# A nanobody against a FeoA domain protein

Target, the FeoA domain protein of Clostridium baratii: MELINLKPGEHGIIDSIKGDSKLTKRLLALGCIEGTEIIMKMAAPLGDPLIINFRGFDLAIRKKDAKNIILLA

Starting nanobody (VHH): QVQLQESGGGLVQAGGSLRLSCAASGSTFSIYQAGWYRQAPGKEREFVAAIRDDGSTKYADSVKGRFTISRDNAKNTVYLQMNSLKPEDTAVYYCAVIVKGPFWMAYWGQGTQVTVSS

Backbone model:
Amino acid sequence: MELINLKPGEHGIIDSIKGDSKLTKRLLALGCIEGTEIIMKMAAPLGDPLIINFRGFDLAIRKKDAKNIILLA
Amino acid sequence: QVQLQESGGGLVQAGGSLRLSCAASGSTFSIYQAGWYRQAPGKEREFVAAIRDDGSTKYADSVKGRFTISRDNAKNTVYLQMNSLKPEDTAVYYCAVIVKGPFWMAYWGQGTQVTVSS
């Protein structure tokens, strides 16, 4: 299931991050990897990006990049 | 590593005005989108206004025509001009920003109390 399908207040566990991209390297640097629990907080009021919480801080992820983040069912 | 400091809250009579400020400081960053939210006692936090780096804005219906959001990019400061205040506007007002940087992050301020007396 893709991250973009979570509703505000829902949480999930990262199964995989598709692509070998700058996004993948940035998430690894933050420790946001396979097995990490995240919480969907909200979409930004003026559209993109999404705001997710991970380990107590709020990361803003563009919707185009969020499509590459796959959660466990 | 962005720190937000709200100011400008206080007590004001109905019909009065206040101007809230949210100063962002820290490491090199640029503000992509900023906004104001408010939370009254016993209620959920609600959206008030937002502004984006392209100048576009959005307002909650309850404040349209009375509140104006603006920003000063040179000062990394976001403003909320609140006119024609009503007792229903009484709340803690929170600034929130989305910053561009090595990682895109969202930050929240600590809140500033606005109390509108009848």

Residues are numbered sequentially along each chain, not by an antibody scheme. All structures and effects here are model predictions, untested by experiment.

The site has three parts. The target's A44 to R62 stretch begins with a loop whose P45, L46 and P49 meet the binder's CDR1, CDR2, F47 and I98. A strand surface, including target M42, I51 and F57 to A60, receives CDR3 and the framework's Y37 and W108. A helix bearing target R26 and L30 meets the CDR3 tip.

Each mutant is compared with the incumbent, the best design so far, and its edit is carried forward only if it takes over.

## Along the target's loop and strands

The first edit under evaluation is Y32L, and the mutant is predicted to bind far more loosely than the starting design. In CDR1, Y32 rests against target P49, whereas the leucine mutant cannot be placed reliably on the target. Aromatic rings stack well on proline, and leucine may be a poor substitute.

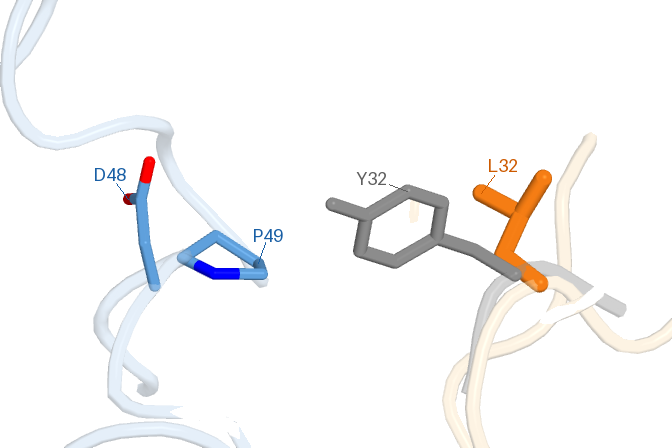
Y32L near target D48 and P49, with the old side chain gray, the new one orange and target residues blue. These views use one predicted model apiece and draw its polar contacts as dashes; some don't hold up in repeat predictions, and the text doesn't count them.

With I98L installed, the binder is expected to prove greatly inferior. I98, in CDR3, touches target P49 and I51, and the mutant has no dependable bound structure. Since the two side chains are isomers, the position of the branch probably matters.

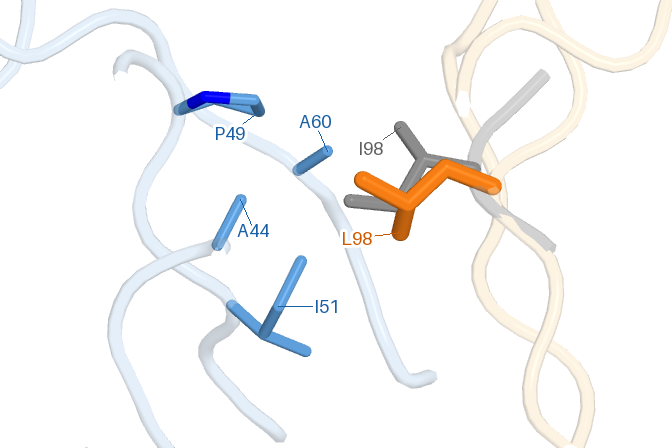
I98L with target A44, P49, I51 and A60.

A106T modifies CDR3, and predicted affinity falls steeply. A106 contacts target I51 and makes a backbone-to-backbone hydrogen bond with target D58. With threonine, the complex becomes uncertain. A hydroxyl and a branch next to the backbone may fit badly against this hydrophobic surface.

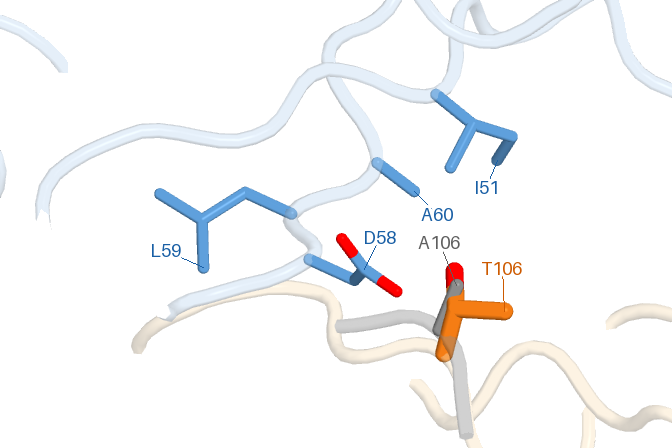
A106T with target I51, D58, L59 and A60.

Here is the call for P102Q: predicted binding is about flat, so the incumbent stays. At the CDR3 tip, proline and glutamine both hydrogen-bond to target R26 through their backbone, which plausibly makes the side chain unimportant.

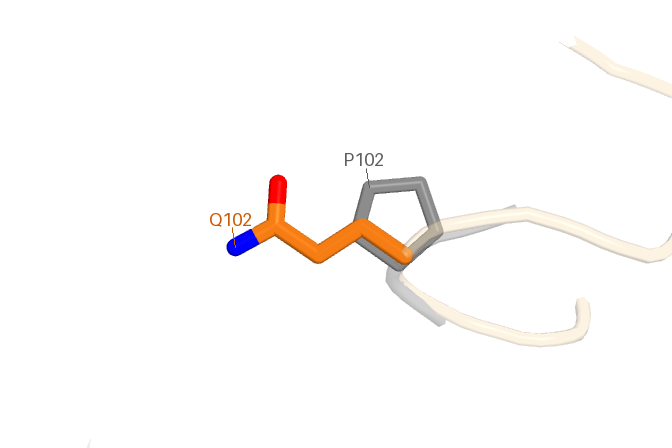
P102Q, with no target residue close enough to be drawn.

Incorporating Q33R is predicted to reduce affinity sharply. Q33, in CDR1, lies against target L46 and hydrogen-bonds to its backbone. Arginine leaves the binding mode unresolved, perhaps because it is too long, or adds positive charge to a region already served by the binder's R52 and K58.

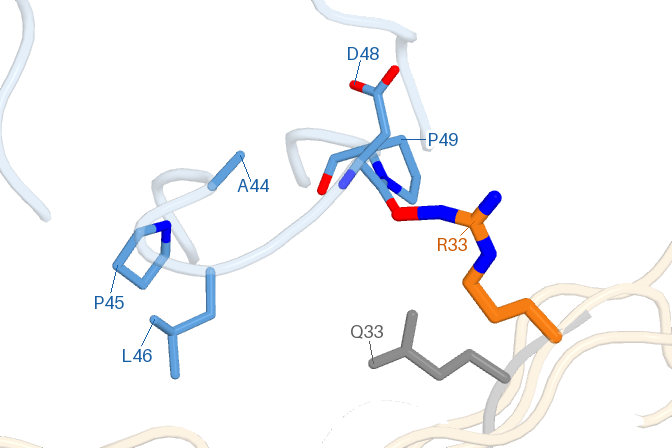
Q33R with target A44, P45, L46, D48 and P49.

## The CDR3 tip and CDR1

As the model sees it, F103L is a gain for binding, and it becomes the incumbent. F103 touches R26 and L30 on the target's helix. Leucine keeps L30 and exchanges R26 for target L59, while binder P102 settles against R26. A smaller aliphatic side chain seems to nestle better between the leucines of helix and strand.

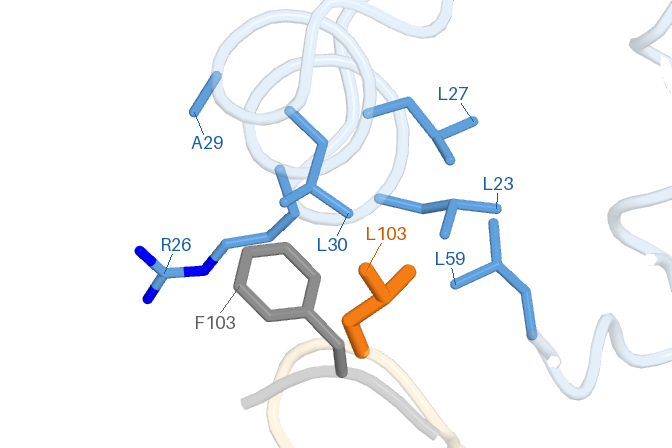
F103L with target L23, R26, L27, A29, L30 and L59.

Next under evaluation is W104M, giving a binder predicted to be much looser than the incumbent. W104, in CDR3, lies against target A60 and R62 and pairs its backbone with A60. The methionine mutant finds no convincing placement. A broad, rigid indole likely covers this surface better than a flexible chain.

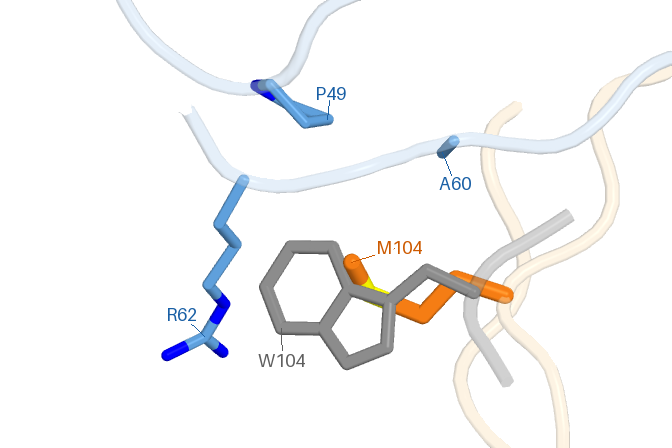
W104M with target P49, A60 and R62.

With Q33K installed, the binder is expected to prove far inferior. Glutamine here touches target P45 and L46 and bonds to the L46 backbone, while lysine yields no trustworthy complex. Like arginine, it is long and positive, and either property could be responsible.

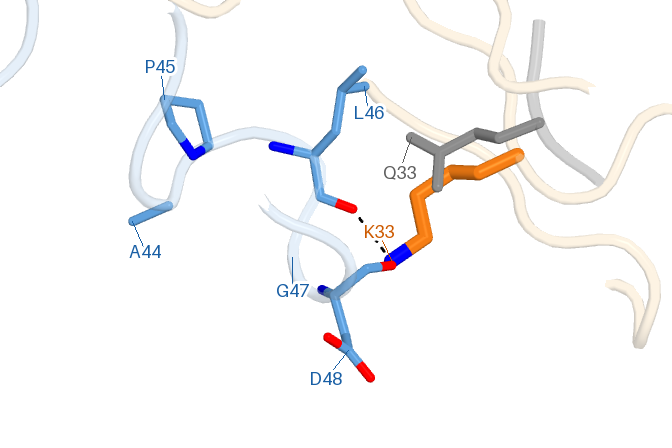
Q33K with target A44, P45, L46, G47 and D48.

Q33Y modifies the same position, and computed affinity drops steeply. Glutamine's contacts with the target loop again give way to an uncertain complex. Tyrosine is neutral, so charge cannot explain every loss here, and limited room is a reasonable inference.

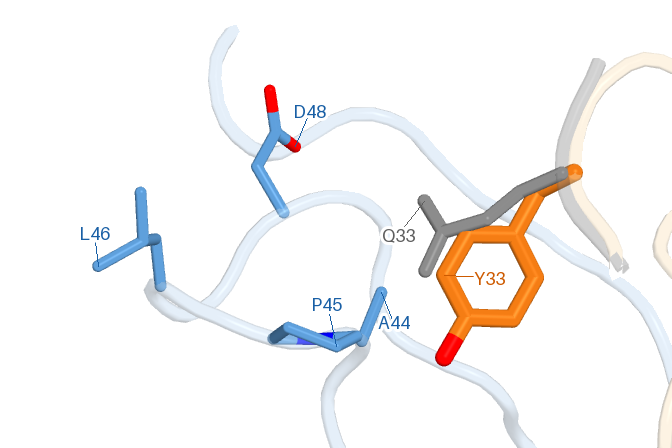
Q33Y with target A44, P45, L46 and D48.

The call for L103Y is that predicted binding is down. Tyrosine keeps target L30 but trades L59 for R26, and binder P102 stops resting on R26. This restores the phenylalanine pattern, suggesting that rings fit here less well than leucine.

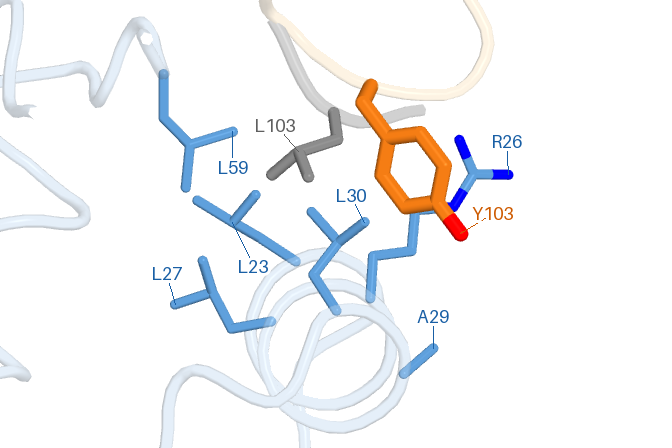
L103Y with target L23, R26, L27, A29, L30 and L59.

## The CDR3 strand and the L46 loop

Incorporating A106F is predicted to boost affinity, and it joins F103L in the incumbent. Phenylalanine preserves alanine's I51 contact and D58 backbone bond, and also rests against target M42 and D58. Elsewhere, binder R52 gains a hydrogen bond to the target L46 backbone, while Q33 leaves target P45. Given the threonine result, the benefit probably comes from a nonpolar ring with reach, and not from added size as such.

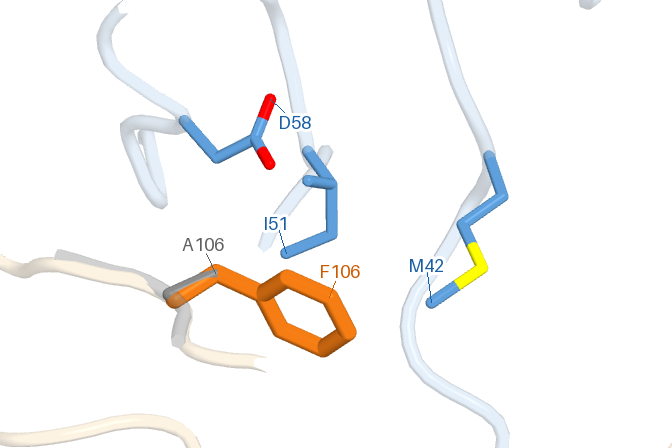
A106F with target M42, I51 and D58.

In the model's view, W104M on this new background is a large loss for binding. Methionine keeps tryptophan's contacts with target P49, A60 and R62, along with the A60 backbone bond. Binder R52 loses its bond to target L46, but Q33 gains one to the target D48 backbone and I98 reaches A60. These contacts do not explain so large a drop.

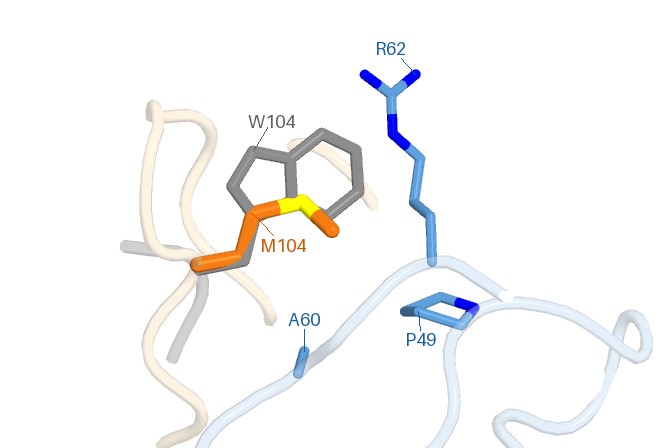
W104M with target P49, A60 and R62.

Evaluating F106L gives a binder predicted to be looser than the incumbent. Leucine retains target I51 and the D58 backbone bond but no longer lies against M42 or D58, and binder L103 slips off target L59. Hydrophobicity alone appears insufficient without the ring's reach.

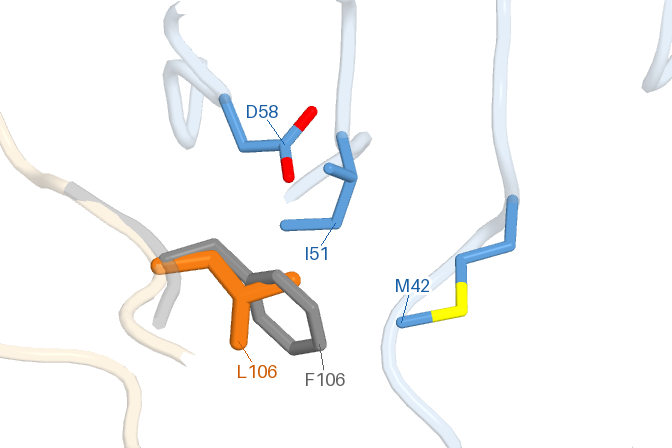
F106L with target M42, I51 and D58.

With Q33E installed, the binder is expected to prove superior, and the edit is carried forward with F103L+A106F. Glutamate still touches target L46 but gives up glutamine's hydrogen bond to its backbone. Binder R52 gains a bond to the target D48 backbone, while A50 loses target L46 and L103 loses target L59. Glutamate keeps roughly glutamine's size, unlike the other replacements, and its negative charge may help position R52, though the contacts do not establish this.

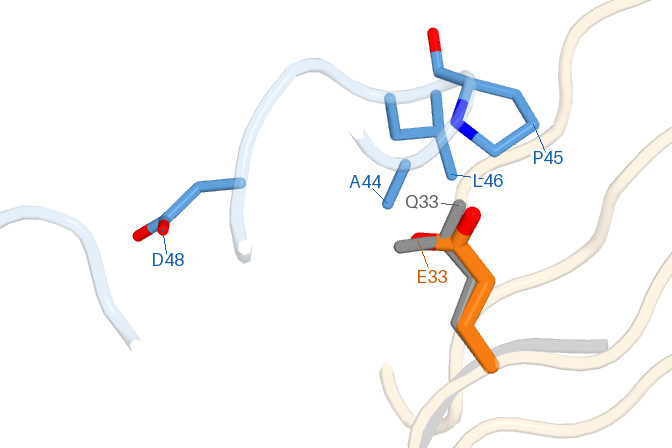
Q33E with target A44, P45, L46 and D48.

## Around target R26, A60 and P49

P102F modifies the CDR3 tip, and predicted affinity holds about steady, leaving the incumbent in place. Phenylalanine touches target R26 as proline does and adds a backbone hydrogen bond to it. With glutamine also neutral, this position looks permissive.

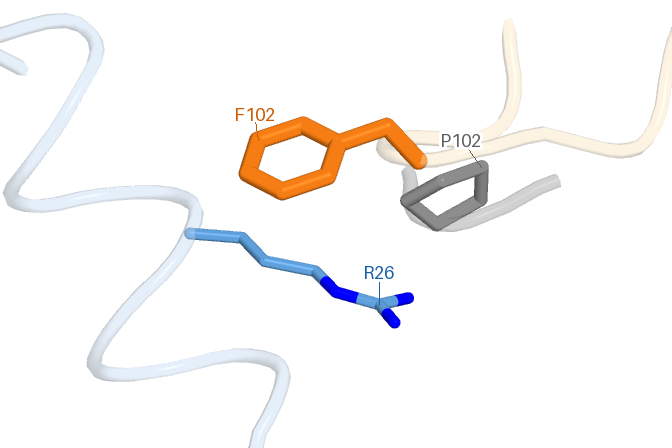
P102F with target R26.

The call for W104M, now alongside E33, is that predicted binding is far down. Methionine keeps the contacts with target A60 and R62 and the backbone bond, and adds P49. Binder I98 reaches target A60 and L103 reaches L23 and L59, while Y32 leaves P49. The added contacts do not compensate, perhaps because touching the same residues is not the same as covering them with an indole.

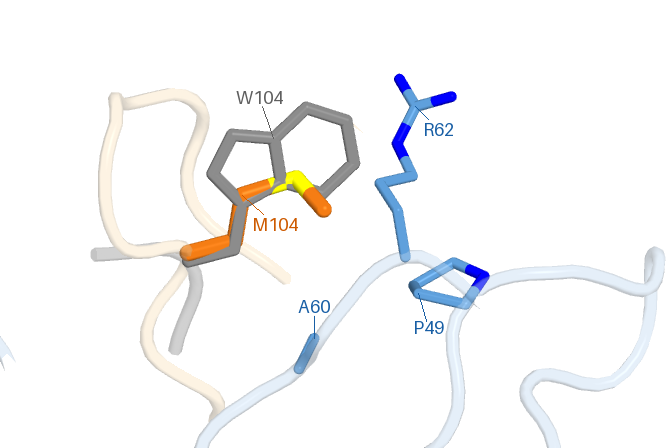
W104M with target P49, A60 and R62.

Incorporating Y32L into this incumbent is predicted to reduce affinity, so it is not kept. Leucine only grazes target P49, where tyrosine rests firmly. Binder R52 shifts a hydrogen bond from the backbone of target L46 to that of G47, A50 regains L46, and W104 reaches P49. The penalty is milder than in the starting design, but again suggests that P49 suits an aromatic partner.

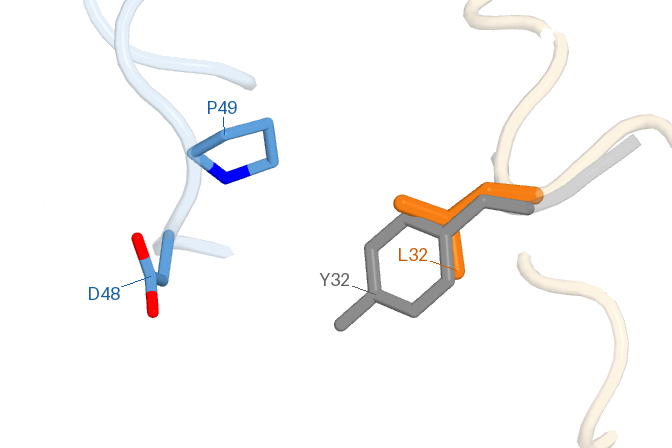
Y32L with target D48 and P49.

## What this target wants

The best design is Q33E+F103L+A106F, predicted to bind far better than the start, with a confidently modelled interface.

Final sequence: QVQLQESGGGLVQAGGSLRLSCAASGSTFSIYEAGWYRQAPGKEREFVAAIRDDGSTKYADSVKGRFTISRDNAKNTVYLQMNSLKPEDTAVYYCAVIVKGPLWMFYWGQGTQVTVSS

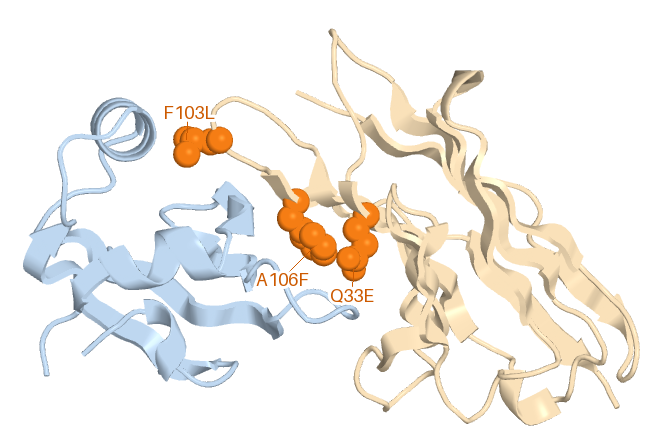
The final complex, with the target pale blue, the binder pale orange and side chains that differ from the start as orange spheres.

The predictions favor a CDR3 that pairs its backbone with target D58 and A60 and covers the surrounding surface with well-fitted nonpolar side chains. That means tryptophan at binder position 104 against target A60 and R62, phenylalanine at 106 across M42, I51 and D58, and isoleucine at 98 against P49 and I51. At 103, leucine suits the target helix around R26, L27 and L30, while 102 tolerates varied side chains.

At the target loop, they favor tyrosine at binder position 32 against P49 and glutamate at 33 beside L46. Binder R52 and K58 supply hydrogen bonds to the loop's backbone, and Y37, F47, A50, M105 and W108 add packing, but none of these was varied.

The predictions argue against long, positive or bulky side chains at 33, aromatic rings at 103, methionine at 104, threonine at 106, and leucine at 32, 98 or 106.